Biochemist: The target is a bacterial ACT domain-containing protein: MLLTSSYNMYFYVFFKNNTTGMFSRILNQIERFGFKVKSIEDISAFADKDYVEIYIHVVEDIGIAKKVENKIKKIIDVIDCQFILKIK

The starting binder is a nanobody, numbered sequentially along its chain: EVQLVESGGGLVQAGGSLRLSCAASGFTVSSRSMYWYRQAPGKEREWVAAIDSGGDTRYADSVKGRFTISRDNSKNTVYLQMNSLKPEDTAVYYCNVFAQLGDEPPRHYWGQGTQVTVSS

Modelled complex:
Amino acid sequence: MLLTSSYNMYFYVFFKNNTTGMFSRILNQIERFGFKVKSIEDISAFADKDYVEIYIHVVEDIGIAKKVENKIKKIIDVIDCQFILKIK
Amino acid sequence: EVQLVESGGGLVQAGGSLRLSCAASGFTVSSRSMYWYRQAPGKEREWVAAIDSGGDTRYADSVKGRFTISRDNSKNTVYLQMNSLKPEDTAVYYCNVFAQLGDEPPRHYWGQGTQVTVSS
């Protein structure tokens, strides 16, 4: 798709990282629905180490990002999840 | 231009209630997740509450059951109803959105804050 060559696509996830396996649970939801993960970037802006904000970069939008957002938001200690289409 | 303006802070006795308001301009509050944070003197800013675009709410453990985040889309305003206030709730309260509101990377946008002081 022409737009994918000019876009960066991310899941933003804001969560409290106070239990083992939080990253694994979040990534599993993204990958099990067919997104290919390209990279993970810690973008946390707060000094409190218990709160984590990440971008999970995906290769392409496969049309079900809203469903995956909702699944991730149901994980305990996830505060928010948004799919972001970043134009460069 | 994105602006968030908090109001409704003040001095209140322990056990009392306050309702904070956050008037937003430059974007629509119903299309974004909106947050409340607070910062007590000498402490780091901490997350308090969130409301997502679908209306689902989340709260920090320290305020759960006492605080309620809500919004009024017709006024483009987010609220924080604070009940059963404790001296530990004394802080500057900030409204916040995390969003890509231009061609810049997504970022947090902050209001100026409103002071809440809870006396014993």

How does it sit?

Structural biologist: Mostly against the target's strands. CDR1 hydrogen-bonds to target Asp80, CDR2 reaches helical Lys73, and CDR3 covers Tyr12, Ile43, Tyr55 and Ile84. Framework aromatics meet target Phe14, Phe46, Tyr51 and Ile79. All structures and outcomes here are computed predictions, not measurements.

Biochemist: With that as the reference, should I expect mutating binder Asp52 to Met, in CDR2, to boost binding?

Structural biologist: No, a decline is predicted. Asp52 forms a salt bridge with target Lys73, though it lies near Asp80's like charge. Met merely rests against both, so the bridge seems worth the repulsion.

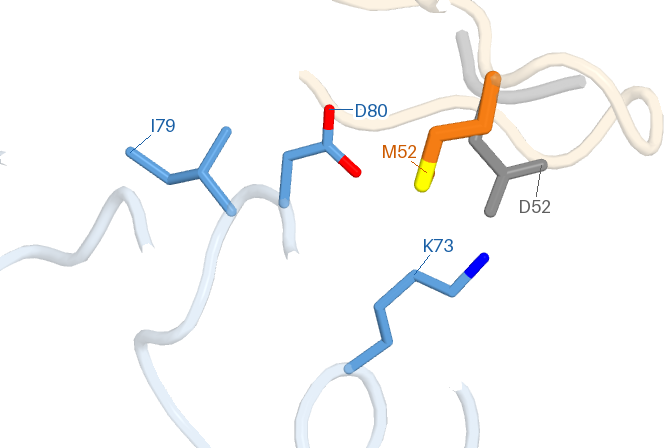
Asp52 to Met near target Lys73 and Asp80, with the old side chain gray, the new one orange and target residues blue. Here and below, any dashes link polar atoms that lie close in one sampled model; some don't hold up in repeat predictions, and the text doesn't count them.

Biochemist: Consider Arg58 to Ile, also in CDR2. Does it raise, lower or preserve binding?

Structural biologist: It lowers predicted binding sharply. Arg58 hydrogen-bonds to target Lys73's backbone and lies against Ile79. The variant has no reliable placement, but Ile's inability to donate that bond may matter.

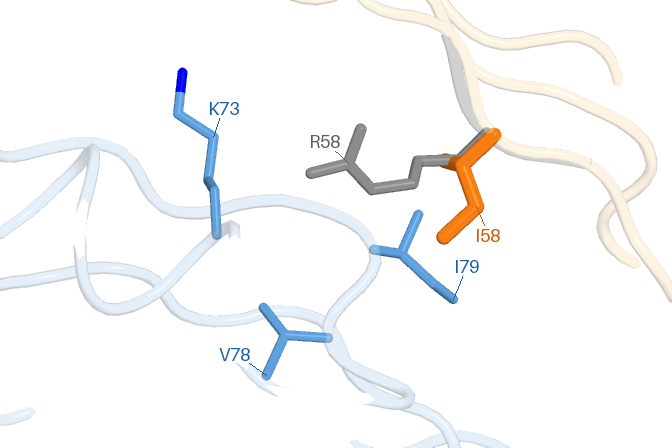
Arg58 to Ile near target Lys73, Val78 and Ile79.

Biochemist: Is binding lower or higher after Ser33 to Ala, in CDR1?

Structural biologist: Lower, in the model. Ala still touches target Asp80 but lacks the hydroxyl that bonded to it. A new bond from binder Arg58 to target Val78's backbone apparently cannot compensate.

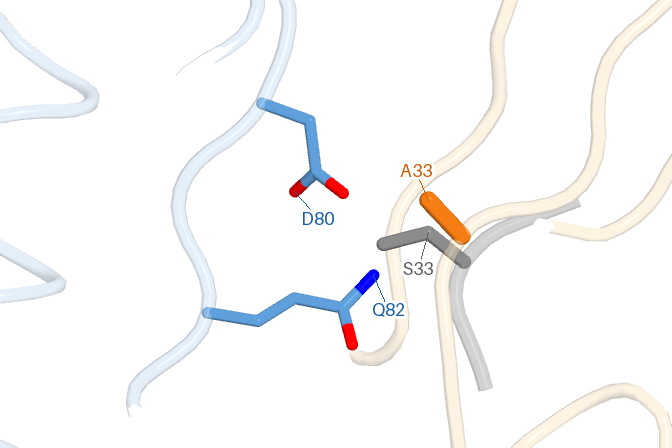
Ser33 to Ala near target Asp80 and Gln82.

Biochemist: What would you expect from Tyr35 to Phe in CDR1, Arg58 to Trp, and Gln100 to Val in CDR3?

Structural biologist: Much weaker predicted binding, with no trustworthy pose. Phe cannot keep Tyr35's hydrogen bond to target Asp80, while the other mutations replace side chains touching Lys73 and Lys86. Their effects are inseparable.

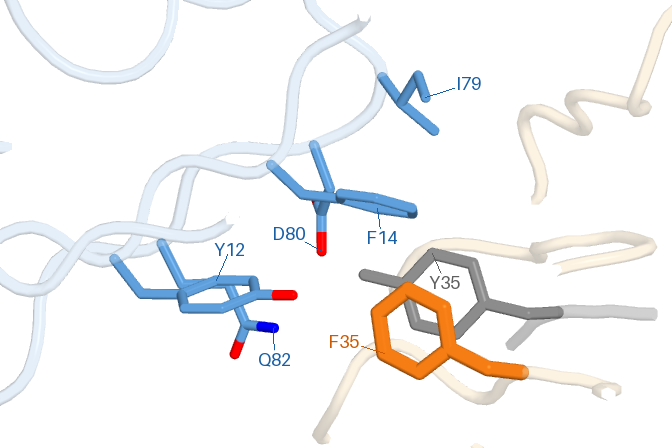
Tyr35 to Phe near target Phe14 and Asp80.

Biochemist: Up, down or flat for Ser53 to Asn in CDR2, with Asp103 to Val and Pro106 to Val in CDR3?

Structural biologist: Flat, as computed. Asn53, like Ser, only grazes the target helix, and Val103 has no stable partner. Val106 keeps proline's contact with target Ile84 but loses Tyr55.

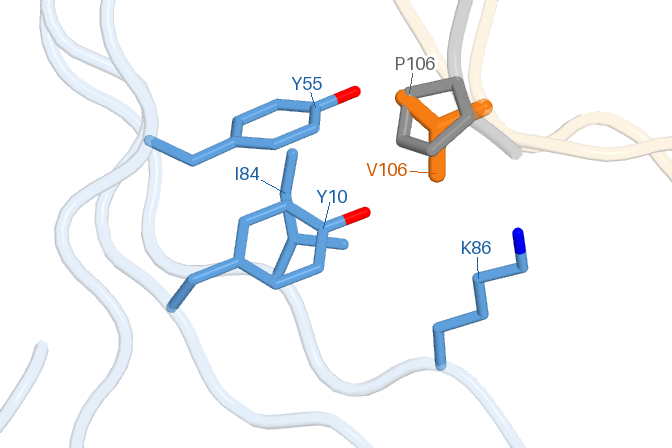
Pro106 to Val near target Tyr55 and Ile84.

Biochemist: Should Asp103 to Val alone boost binding?

Structural biologist: No, expect essentially no change. Asp103 only brushes target Ile87, and Val makes no lasting contact, suggesting a peripheral position.

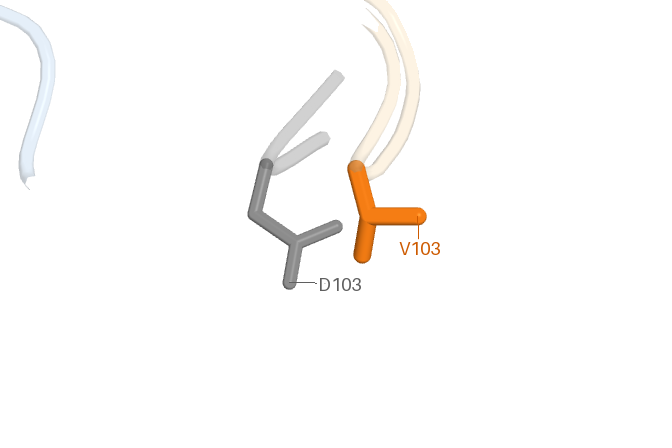
Asp103 to Val, with no target residue close enough to draw.

Biochemist: Consider Ser33 to Glu, Asp52 to Ile and Asp103 to Thr together. What happens to binding?

Structural biologist: It is predicted to fall steeply, and the pose is uncertain. Glu could bring negative charge against target Asp80, and Ile cannot form the Lys73 salt bridge. Either might contribute.

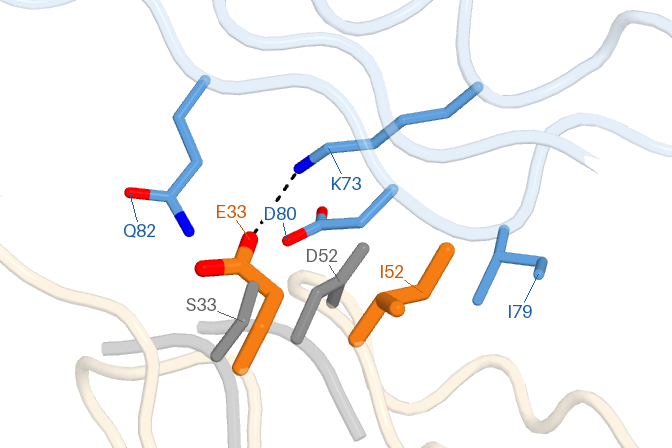
Ser33 to Glu and Asp52 to Ile near target Lys73 and Asp80.

Biochemist: Is binding lower or higher with Ser33 to Tyr, Tyr35 to Trp and Pro106 to Ser?

Structural biologist: Far lower in the prediction, without a dependable pose. Both CDR1 partners of target Asp80 grow, possibly crowding it, while a polar residue replaces the proline against Tyr55 and Ile84.

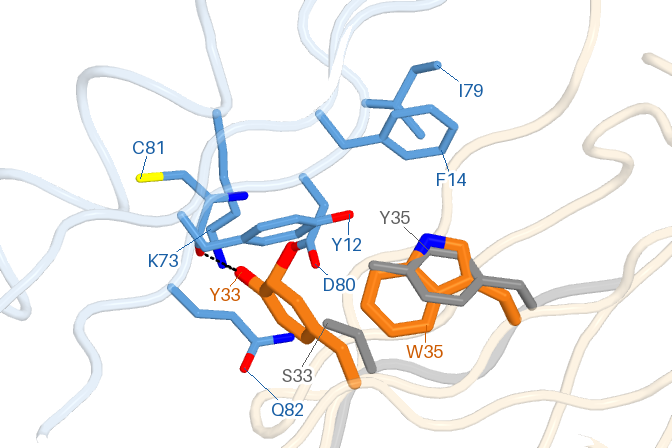
Ser33 to Tyr and Tyr35 to Trp near target Phe14, Asp80 and Gln82.

Biochemist: What would you expect from Phe98 to Asn, in CDR3?

Structural biologist: Weaker binding, probably. Phe98 nestles among target Tyr12, Ile43, Tyr55 and Ile84, and its backbone bonds to Gln82. Asn keeps only Tyr12, presumably being too small and polar for this hydrophobic patch.

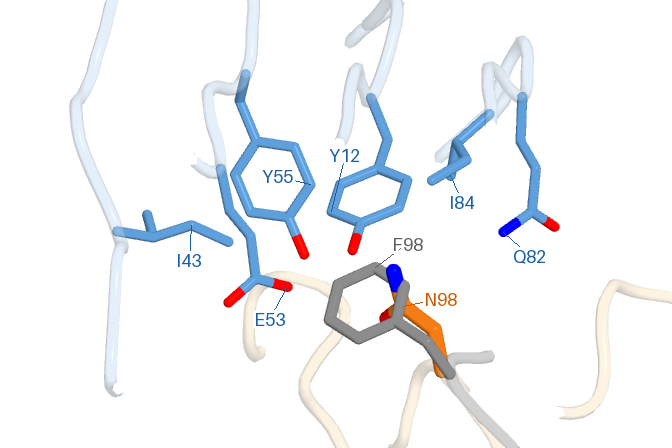
Phe98 to Asn near target Tyr12, Ile43, Tyr55 and Ile84.

Biochemist: Up, down or flat for Tyr35 to Phe, Arg58 to His and Phe98 to Trp?

Structural biologist: Well down, by prediction. Much of the packing survives, but the mutated positions lose their hydrogen bonds to target Asp80, Lys73 and Gln82, respectively. Those losses plausibly add up.

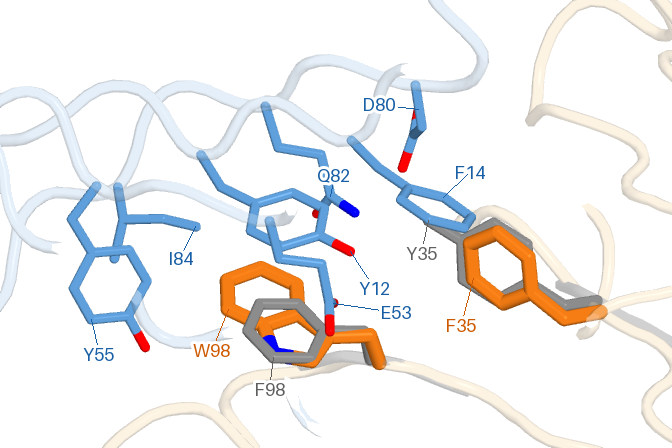
Tyr35 to Phe and Phe98 to Trp near target Tyr12, Asp80 and Gln82.

Biochemist: Should I expect a boost from Ala50 to Phe in CDR2, with Phe98 to Glu and His108 to Arg in CDR3?

Structural biologist: No, expect a large decline, with no credible pose. Ala50 just skims target Ile79, and His108 hydrogen-bonds to Glu53. Added bulk there, or Glu's charge in the hydrophobic patch, could be responsible.

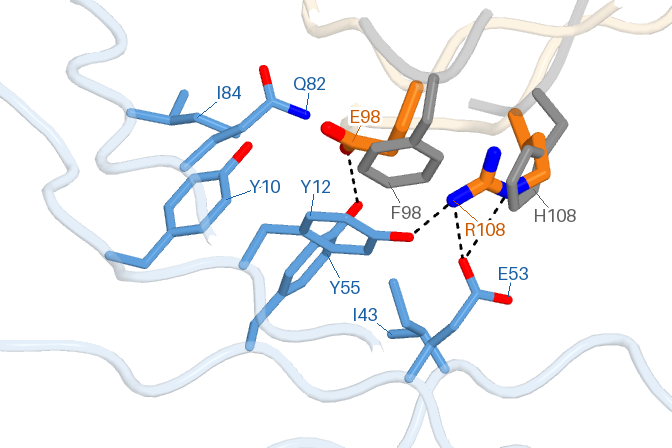
Phe98 to Glu and His108 to Arg near target Tyr12, Glu53 and Tyr55.

Biochemist: Consider Tyr35 to Trp alone. Does it raise, lower or preserve binding?

Structural biologist: It lowers modelled binding. Trp still touches target Phe14 and Asp80 and adds Tyr12, but loses the Asp80 hydrogen bond. The hydroxyl seems more valuable than a larger ring.

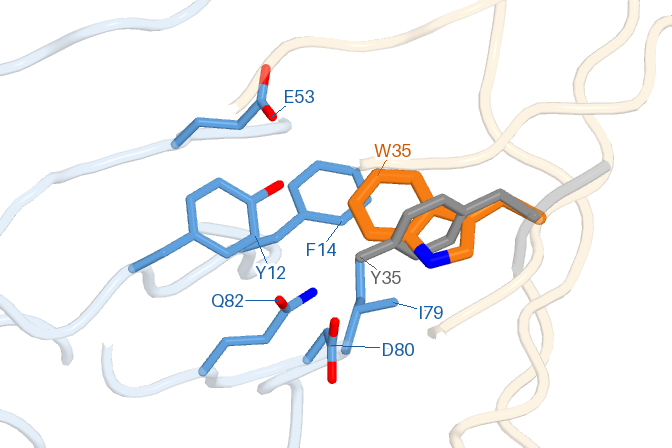
Tyr35 to Trp near target Tyr12, Phe14 and Asp80.

Biochemist: Is binding lower or higher after Gln100 to Leu?

Structural biologist: Higher, as predicted. Gln lies against target Lys86; Leu also reaches Ile84, probably suiting that nonpolar surface better. Binder Tyr35 gains a hydrogen bond to target Gln82 but leaves Phe14, and binder Phe98 leaves Tyr55. This variant becomes the reference.

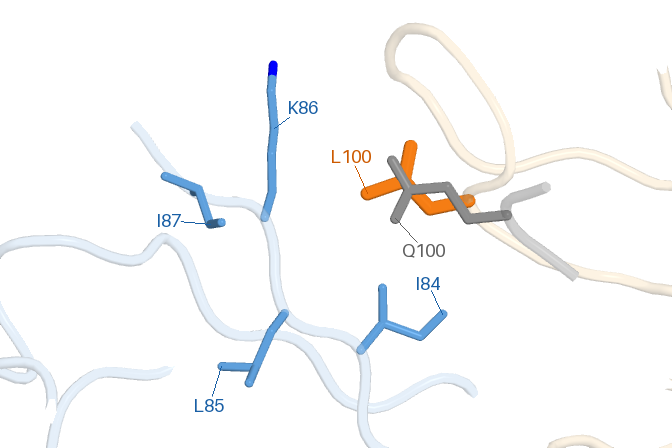
Gln100 to Leu near target Ile84 and Lys86.

Biochemist: What would you expect from adding Ser53 to Asp, Arg58 to Lys and Pro106 to Ala?

Structural biologist: Stronger binding, probably. Where Ser hardly touched, Asp53 forms salt bridges with target Lys66 and Lys73, despite nearby Glu69. Lys58 keeps arginine's contacts and adds a bond to target Val78's backbone. Ala106 retains only target Tyr55, which binder Phe98 also regains. No mutation can be credited individually, and all three join Leu100 in the reference.

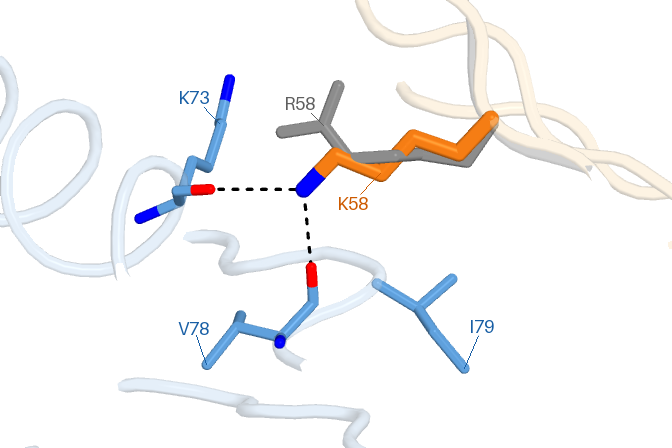
Arg58 to Lys near target Lys73, Val78 and Ile79.

Biochemist: Up, down or flat for Phe98 to Trp on that reference?

Structural biologist: Down, computationally. Trp keeps target Tyr12, Ile43 and the Gln82 backbone bond, but loses Tyr55 and Ile84. The larger ring apparently fits less well.

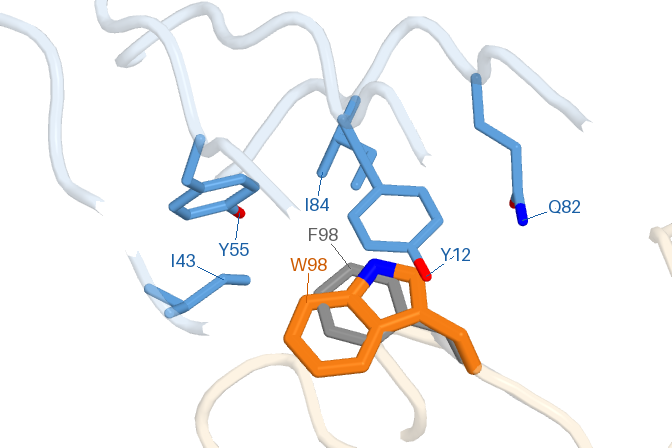
Phe98 to Trp near target Tyr12, Ile43, Tyr55 and Ile84.

Biochemist: Should I expect Ser33 to Tyr to boost binding?

Structural biologist: No, expect a steep decline. Tyr touches more of the target and bonds to Lys73, but gives up the Asp80 hydrogen bond. Binder Tyr35 also loses its bond to target Gln82. The bulk seems to disturb this polar network.

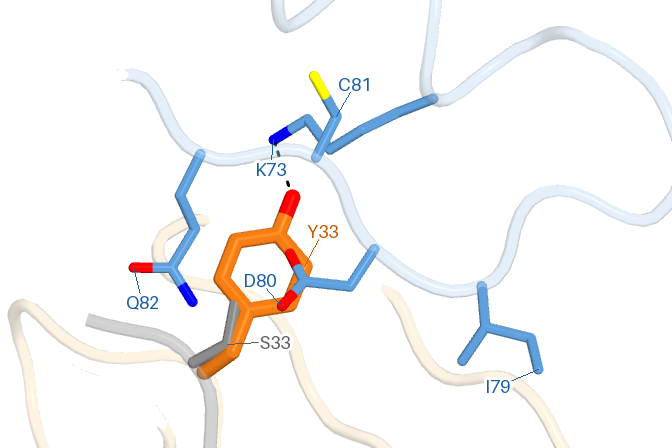
Ser33 to Tyr near target Lys73, Asp80 and Gln82.

Biochemist: Which design comes out best?

Structural biologist: The one with Ser53 to Asp, Arg58 to Lys, Gln100 to Leu and Pro106 to Ala. Its interface is confidently modelled, and its predicted binding far exceeds the starting design's: EVQLVESGGGLVQAGGSLRLSCAASGFTVSSRSMYWYRQAPGKEREWVAAIDDGGDTKYADSVKGRFTISRDNSKNTVYLQMNSLKPEDTAVYYCNVFALLGDEPARHYWGQGTQVTVSS

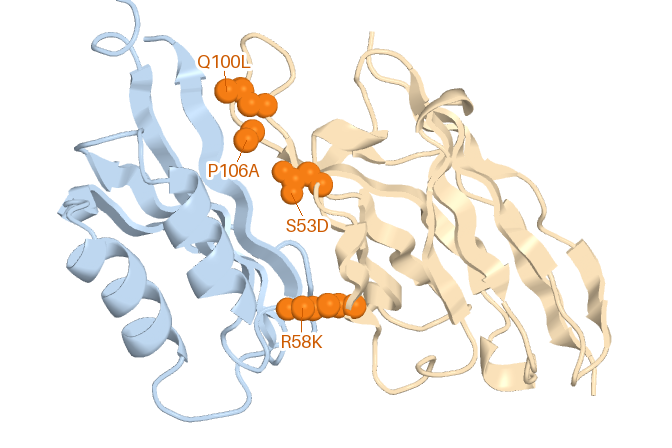
The whole final complex, target pale blue and binder pale orange, with side chains that differ from the start as orange spheres.

Biochemist: So what does this target want?

Structural biologist: The predictions favor hydroxyls for target Asp80, from a small Ser33 and from Tyr35. The target's hydrophobic strand patch suits Phe98, with Leu100 against Ile84. Its helical lysines pair with binder Asp52 and, in the best combination, Asp53, while a long, positively charged side chain at binder position 58 reaches the target backbone. Binder Tyr37, Trp47 and His108 supply further contacts, though none is varied alone; position 103 seems tolerant.

The predictions disfavor bulk at binder position 33, either a small polar residue or a larger ring at 98, and trading the hydrogen bonds or salt bridge at 33, 35, 52 and 58 for packing alone.